# Swaps on a minibinder against YedF from Facklamia

Target, the sulfurtransferase-like selenium metabolism protein YedF from Facklamia (possibly one domain of it): MAEYIVVINSDKLGSGNDDLGHTLMKSFVSVLAQAEELPKEVILYNGGVLLAKEGADTVEDLQSLADKGVSVKACGTCTSFYEMKDHLAVGEETNMRYILDAQRTAAKVVYPA

Starting binder, a 63-residue minibinder: SLLARIGRVIGLIIRTITKIREVIEAMRRKGASEKLRKRLAELIEILEKYIARLQRLIAEYLA

Predicted complex (target, then binder):
């Protein structure tokens, strides 16, 4: 039983070269999807919601997580900002109250980037 | 596993085709507006990407 959640705030892992950051984030999500111990939930906000947009390179791995029972949530304010409410390929919309509560109550929060 | 990944990509292809069919039906009913043409082009590009990914995965599976 995995008791951690993953909270992702960007489509680029770390700061520096943007192309490298995108490559590293794709790698992180891929490794996460193949992990022996899966997270309870993946929460996306700010630029992180772009990982769940139709056609994004990360959709396959996020769908793999969802198929294995991992909750995938995307901040609704953020999907509205990026004009992708009708283009969310995986997961469900959520709000900041849920995001705060999920982070507050999780045994562990893994926060890449 | 490669086989599970192949299955997931096939699912993505099917969903993309379903969306394309919905756009074509909308174009038949309402005419091919610029918005609908742009949406169709975007979905075709996404479909091509998934087909290429599927081909790569199948090649790896059979190697």
């Amino acid at each position: 039983m995995a008791e951690y959640i993953v909270v992702i705030n960007s489509d680029k892992l770390g700061s520096g070269n943007d192309d490298l950051g995108h490559t590293l984030m794709k790698s992180f999500v891929s490794v996460l999807a193949q992990a022996e111990e899966l997270p309870k939930e993946v929460i996306l906000y700010n630029g992180g919601v772009l990982l769940a947009k139709e056609g994004a390179d990360t959709v396959e791995d996020l769908q793999s997580l969802a198929d294995k029972g991992v909750s995938v949530k995307a901040c609704g304010t953020c999907t509205s900002f990026y004009e992708m409410k009708d283009h969310l390929a995986v997961g469900e919309e959520t709000n900041m109250r849920y995001i705060l509560d999920a982070q507050r109550t999780a045994a562990k929060v893994v926060y890449p980037a | 596993s490669l086989l599970a990944r192949i299955g997931r990509v096939i699912g993505l292809i099917i969903r993309t085709i379903t969306k394309i069919r919905e756009v074509i039906e909308a174009m038949r009913r309402k005419g091919a507006s610029e918005k609908l043409r742009k949406r169709l082009a975007e979905l075709i590009e996404i479909l091509e990407k998934y087909i290429a990914r599927l081909q790569r995965l199948i090649a790896e599976y059979l190697a």

The structures here are computed models, and every effect on binding comes from a computed interface score, not from a bench measurement.

## Arginine 39 to tyrosine

The first mutant put a tyrosine in place of Arg39 on the binder's second helix. It is expected to enhance affinity over the start by a plain margin, so Tyr39 was carried forward as the current lead.

The starting design had no dependable predicted placement on the target, so there are no old contacts to compare. In the mutant, Tyr39 hydrogen-bonded to the target's Glu54 and His87 and stacked against His87. Tyrosine offers both an aromatic face and a polar hydroxyl, which probably suits a loop region with a histidine beside an acid.

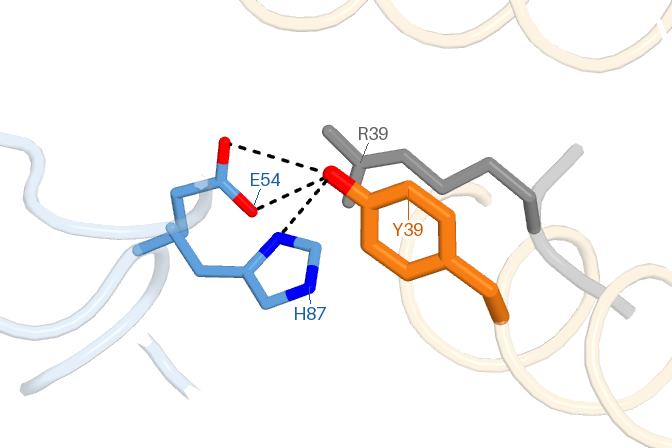
Arginine 39 to tyrosine, with the old side chain in gray, the new one in orange and the target's Glu54 and His87 in blue. In every panel, a dashed line is a polar contact in that particular model; the text counts only contacts that most of the models share.

## Arginine 8 to glutamate

Next came a charge reversal on the binder's first helix, tested on the Tyr39 lead. It performed about the same in silico, so Arg8 stayed.

Arg8 had rested against Gln63 and Ser64 on a target helix. Glu8 kept only the Ser64 contact and sat close to Asp67, another negative charge. Elsewhere, the binder's Arg5 gained a salt bridge with Asp61, and Val9 came to rest on Glu60. Those gains may have offset the poorer charge match at position 8, which would fit a result with no clear change.

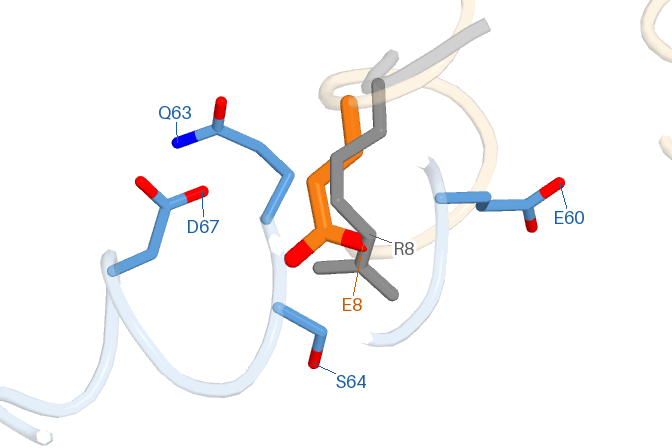
Arginine 8 to glutamate, with the target's Glu60, Gln63, Ser64 and Asp67 drawn.

## Glutamine 55 to isoleucine

This swap sits further along the second helix. The mutant outperformed the current lead in silico by a plain margin, and Ile55 joined Tyr39 in the new lead.

The contacts don't explain it. Neither Gln55 nor Ile55 had a lasting contact with the target, and no other contact was reported to change. The swap does trade a polar side chain for a greasy one, but nothing in the interface shows why that should help.

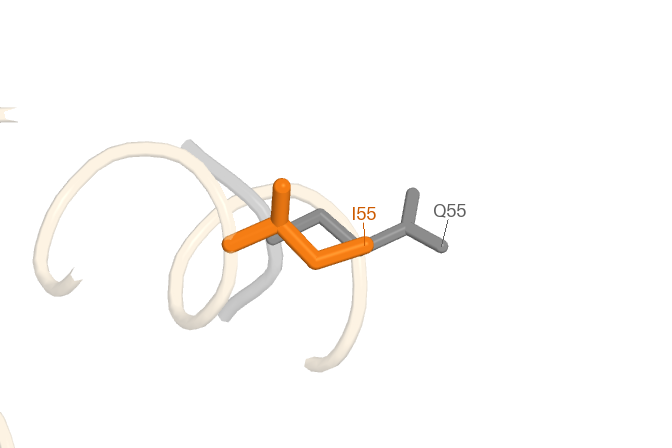
Glutamine 55 to isoleucine, with no target residue close enough to be drawn.

## Lysine 49 to arginine

Position 49, also on helix 2, exchanged one positive side chain for another. The predicted affinity was essentially unchanged, and the current lead kept Lys49.

Lys49 hydrogen-bonded to the backbone of the target's Gly55 and formed a salt bridge with Asp57 in the same loop. Arg49 kept the backbone hydrogen bond, but the salt bridge was no longer seen. With the positive charge preserved near an acidic loop, a neutral result is reasonable.

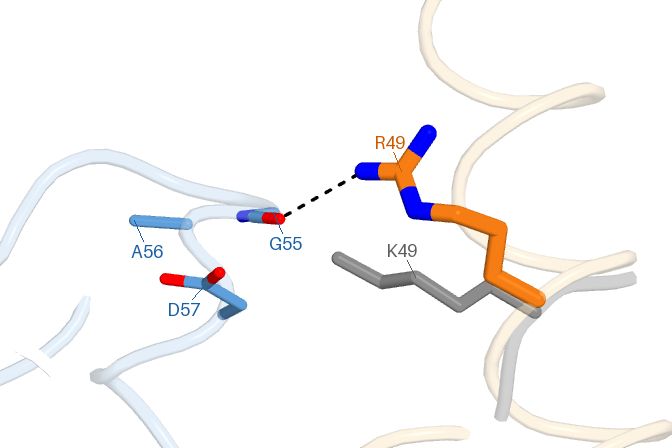
Lysine 49 to arginine, with the target's Gly55, Ala56 and Asp57 drawn.

## Arginine 53 to glutamate

Here a positive residue on helix 2 became a negative one. The mutant is expected to reduce affinity sharply, and Arg53 was retained.

Arg53 had paired with the target's Glu60 in a salt bridge. Glu53 placed a negative charge near that same glutamate, so attraction likely turned into repulsion. The binder's Arg8 also lost its packing against Glu60, so the damage was not confined to the edited position.

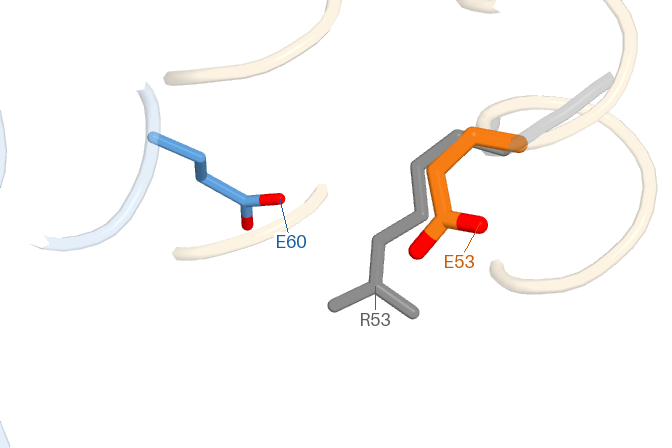
Arginine 53 to glutamate, with the target's Glu60 drawn.

## Arginine 15 to valine

Back on helix 1, this swap removed a long charged side chain. It came out level with the current lead in silico, and Arg15 was kept.

On paper Arg15 had something to lose: hydrogen bonds to the side chain of Gln63 and to the backbone of Ala89. Val15 made no lasting contact at all. Since the prediction hardly moved, those two hydrogen bonds were probably contributing little.

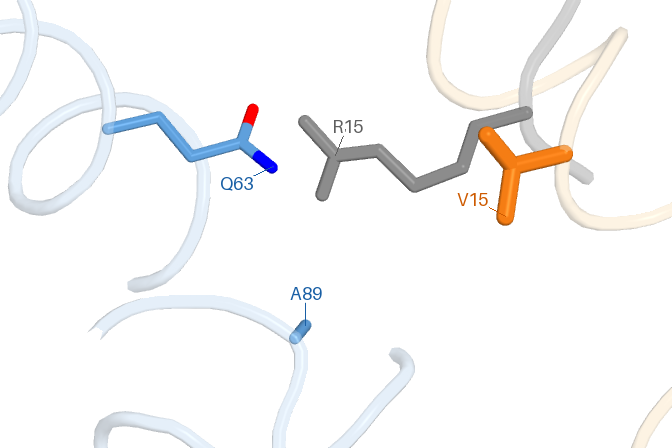
Arginine 15 to valine, with the target's Gln63 and Ala89 drawn.

## Isoleucine 46 to histidine

This mutant replaced a greasy side chain on helix 2 with a more polar ring. It underperformed the current lead in silico, and Ile46 stayed.

Ile46 had packed against Glu54 and Gly55 in the target's loop. His46 held on to Gly55 only. The binder's Tyr39 picked up packing on Glu54, but Arg8 lost its contact with Glu60 and Arg15 its hydrogen bond to Gln63. Histidine is less hydrophobic than isoleucine, so it was probably a weaker packing partner here.

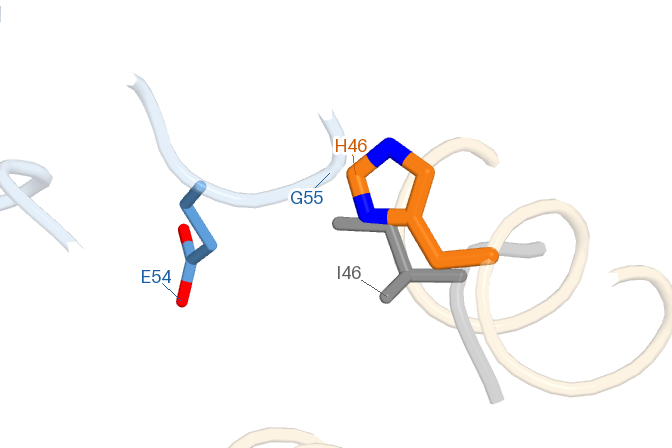
Isoleucine 46 to histidine, with the target's Glu54 and Gly55 drawn.

## Leucine 12 to phenylalanine

Position 12 lies on helix 1, facing the target helix that carries Glu60 and Gln63. Going to the larger phenylalanine is predicted to weaken binding by a plain margin, so Leu12 remained.

Leu12 had packed on Glu60. Phe12 rested on Val59 and Gln63 instead, and Arg8 lost its own packing against Glu60. The bulkier ring gained new neighbors but may have fitted less comfortably alongside Arg8.

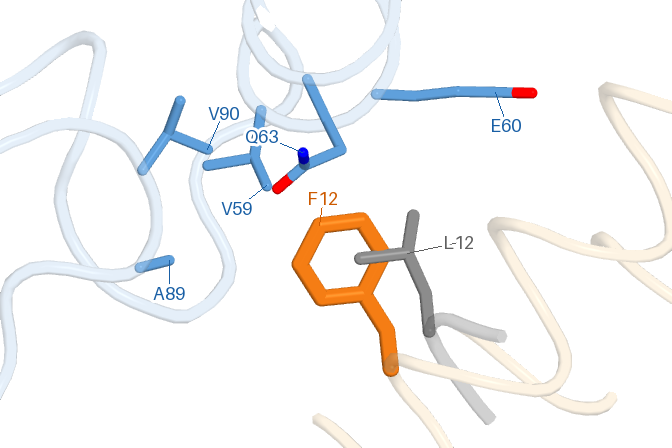
Leucine 12 to phenylalanine, with the target's Val59, Glu60, Gln63, Ala89 and Val90 drawn.

## Leucine 43 to phenylalanine

The same kind of swap was then made on helix 2. This mutant also underperformed the current lead in silico, and Leu43 was kept.

Leu43 had only a marginal contact with Glu54, while Phe43 packed firmly on His87. There were other gains: Arg5 hydrogen-bonded to Ser30, Arg8 to Ser64, and Arg15 formed a salt bridge with Glu54. Against that, Tyr39 lost its hydrogen bonds to both Glu54 and His87, and Arg8 lost its packing on Gln63. One plausible reading is that the larger ring at position 43 competed with Tyr39 for the space around His87.

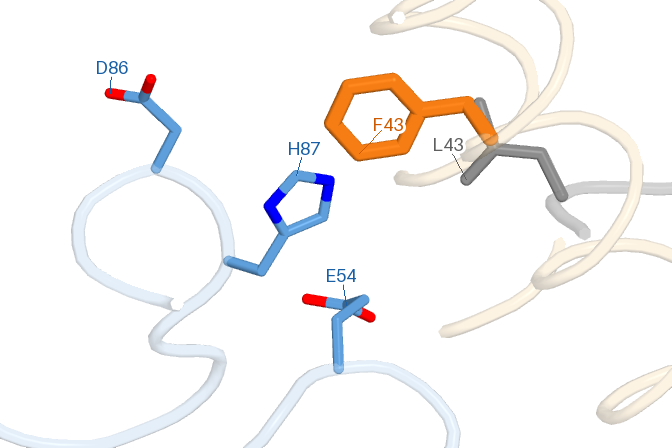
Leucine 43 to phenylalanine, with the target's Glu54, Asp86 and His87 drawn.

## Lysine 49 to alanine

This swap cut the lysine side chain back to a methyl group. It is expected to reduce affinity, by a plain rather than a large margin, and Lys49 stayed in the current lead.

The hydrogen bond to the backbone of Gly55 and the salt bridge with Asp57 both vanished, and Ala49 made no lasting contact in their place. Arginine at this position had been neutral, so the loss probably reflects the missing length and positive charge.

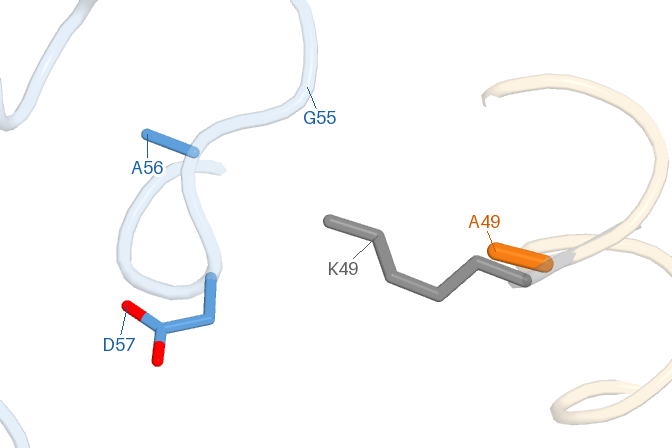
Lysine 49 to alanine, with the target's Gly55, Ala56 and Asp57 drawn.

## Arginine 15 to glutamate

Position 15 was revisited, this time with a negative side chain. The mutant did worse in silico than the current lead, and Arg15 remained.

As with valine, the hydrogen bonds to Gln63 and to the backbone of Ala89 were gone, and Glu15 only grazed Gln63. Valine lost the same contacts without a penalty, so their loss is unlikely to be the cause. The added negative charge, on a target surface already rich in acids, is the likelier one.

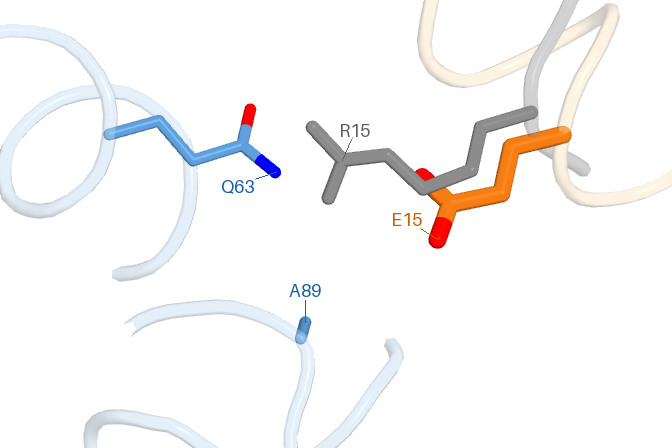
Arginine 15 to glutamate, with the target's Gln63 and Ala89 drawn.

## Tyrosine 50 to threonine

Tyr50 sits on helix 2, next to the target's Gly55 and Val59. Shrinking it to threonine is expected to reduce affinity by a large margin, and the tyrosine was kept.

Tyr50's contacts with Gly55 and Val59 looked slight, yet with Thr50 the model no longer gave a trustworthy placement of the binder. That leaves no new contacts to interpret. Threonine is much smaller and has no aromatic ring, so the site may have lost bulk that it needed.

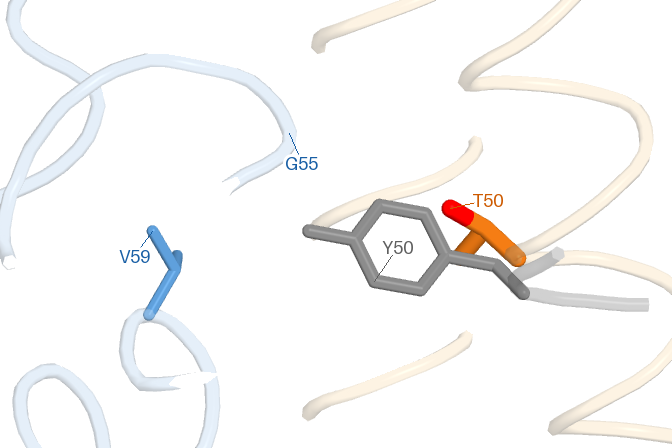
Tyrosine 50 to threonine, with the target's Gly55 and Val59 drawn.

## Tyrosine 50 to leucine

Leucine tested whether a mid-sized greasy side chain could stand in at the same position. It could not, according to the prediction: the mutant fell far behind the current lead, and Tyr50 stayed.

Leu50 made no lasting contact. Arg8, over on helix 1, also lost its packing on Glu60 and Gln63 and its salt bridge with Asp67. Because leucine is hydrophobic and still failed, the aromatic ring of tyrosine seems to matter here, not greasiness alone.

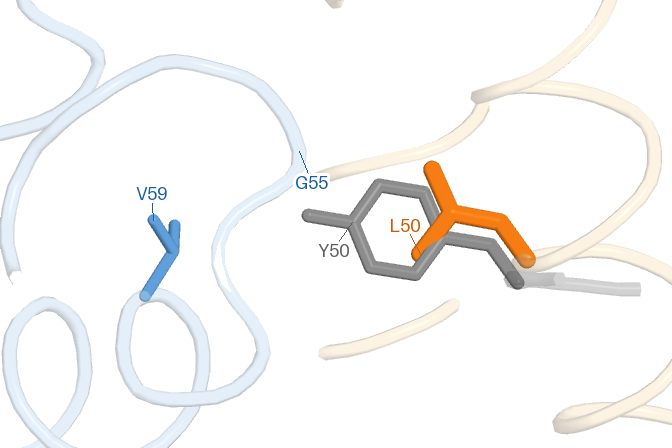
Tyrosine 50 to leucine, with the target's Gly55 and Val59 drawn.

## Arginine 8 to glutamate, on the Tyr39 and Ile55 lead

The earlier charge reversal was repeated, now with Ile55 present. This time it underperformed the current lead in silico, and Arg8 was retained.

In this lead Arg8 was doing more than before: it packed on Glu60, Gln63 and Ser64 and held a salt bridge with Asp67. Glu8 kept only Ser64, through packing and a hydrogen bond, and again sat near Asp67 with the same charge. With more favorable contacts to lose, the reversal probably cost more than it had in the first background.

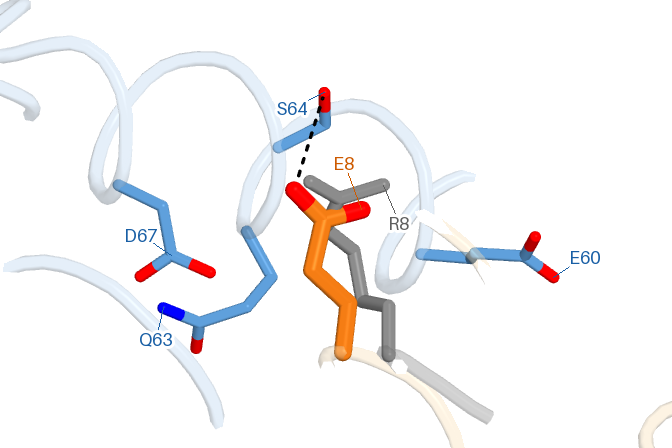
Arginine 8 to glutamate, with the target's Glu60, Gln63, Ser64 and Asp67 drawn.

## Arginine 53 to glutamine

Glutamine is a gentler change than glutamate, since it removes the charge without reversing it. The mutant is still predicted to bind less well than the current lead, though the drop was smaller than with glutamate. Arg53 stayed.

Gln53 reached Glu60 through a hydrogen bond where Arg53 had made a salt bridge. Arg8 switched its own salt bridge from Asp67 to Glu60. A neutral partner is probably a poorer match for Glu60 than a positive one.

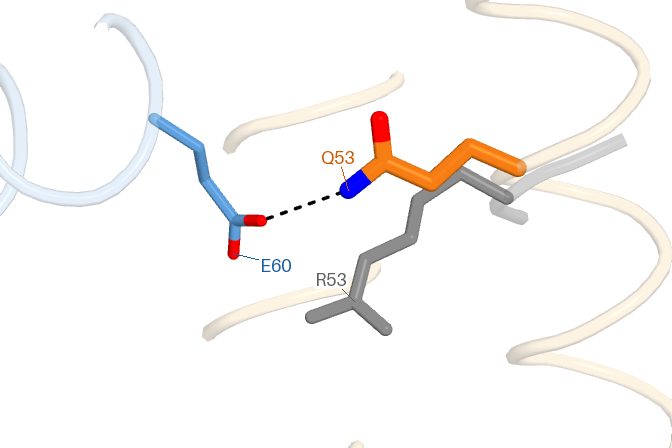
Arginine 53 to glutamine, with the target's Glu60 drawn.

## Lysine 49 to isoleucine

This mutant put a branched, greasy side chain at position 49. It is expected to reduce affinity by a large margin, and Lys49 was kept.

The binder no longer had a reliable predicted placement, so only the old contacts can be discussed: the hydrogen bond to the backbone of Gly55 and the salt bridge with Asp57. Isoleucine can make neither through its side chain, and a greasy group probably sits poorly beside an aspartate.

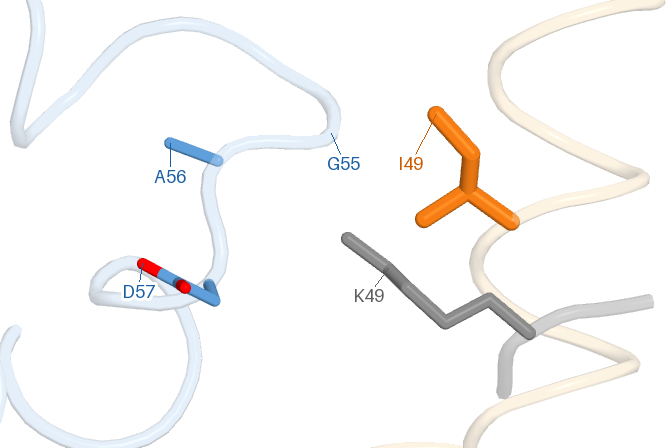
Lysine 49 to isoleucine, with the target's Gly55, Ala56 and Asp57 drawn.

## Leucine 12 to asparagine

Position 12 was tried again, with a polar side chain. The mutant outperformed the current lead in silico by a large margin, and Asn12 was carried forward alongside Tyr39 and Ile55.

Leu12 had only packed on Glu60, whereas Asn12 hydrogen-bonded to both Glu60 and Gln63. Around it, Glu42 gained a hydrogen bond to His87, Ile46 packed on His87, and Lys49 packed on Gly55. Some contacts went the other way: Arg15 lost its hydrogen bonds to Gln63 and the Ala89 backbone, and Tyr39 lost its hydrogen bond to Glu54. A small polar side chain probably suits these two polar target residues better than a greasy one.

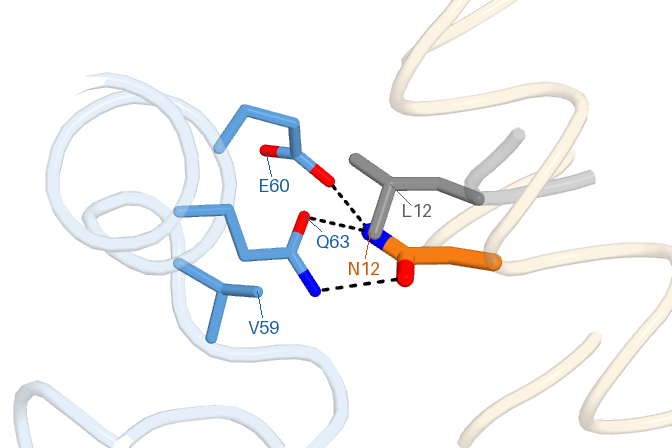
Leucine 12 to asparagine, with the target's Val59, Glu60 and Gln63 drawn.

## The final design

The overall best was this last lead, which carries Tyr39, Ile55 and Asn12. It is predicted to bind far better than the start, with a confidently modelled interface.

Final binder: SLLARIGRVIGNIIRTITKIREVIEAMRRKGASEKLRKYLAELIEILEKYIARLIRLIAEYLA

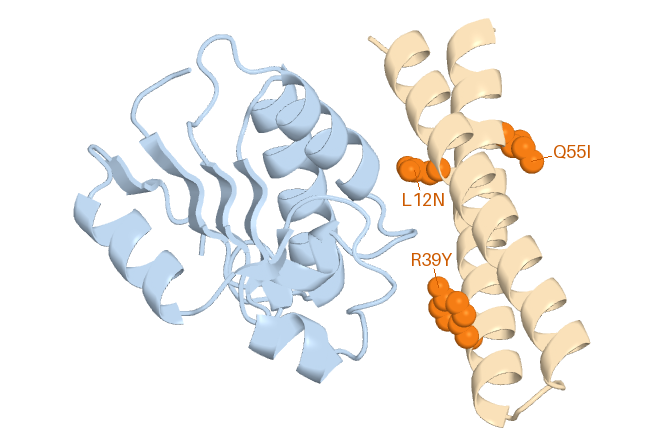
The whole final complex, with the target in pale blue, the binder in pale orange and the side chains that differ from the start as orange spheres.

## What this target wants from a binder

The predictions favor positive side chains facing the target's acids. Arg53 is the clearest case: it pairs with Glu60, glutamine was worse and glutamate far worse. Position 49, beside Gly55 and Asp57, accepted lysine or arginine but not alanine or isoleucine. Arg8 reaches Glu60, Gln63, Ser64 and Asp67, though its reversal to glutamate hurt in only one of two backgrounds. Arg5 and Lys19 form salt bridges with Asp61 and Glu54 in the final model, but neither was varied.

Aromatic side chains are favored at two places. Tyr50, against Gly55, could not be replaced by threonine or leucine without a large predicted loss. Tyr39, near Asp86 and His87, improved on arginine.

Position 12 favors small and polar: asparagine, reaching Glu60 and Gln63, beat leucine, which in turn beat phenylalanine. Position 46 favors isoleucine over histidine for packing on Glu54 and His87, and position 43 favors leucine over the bulkier phenylalanine. Ile55 helped for reasons the contacts don't show.

The main thing to avoid is added negative charge facing this acidic surface, as positions 53 and 15 suggest. Contact lists also deserve some caution: Arg15 lost two hydrogen bonds to valine at no predicted cost, while Tyr50 looked marginal and proved hard to replace.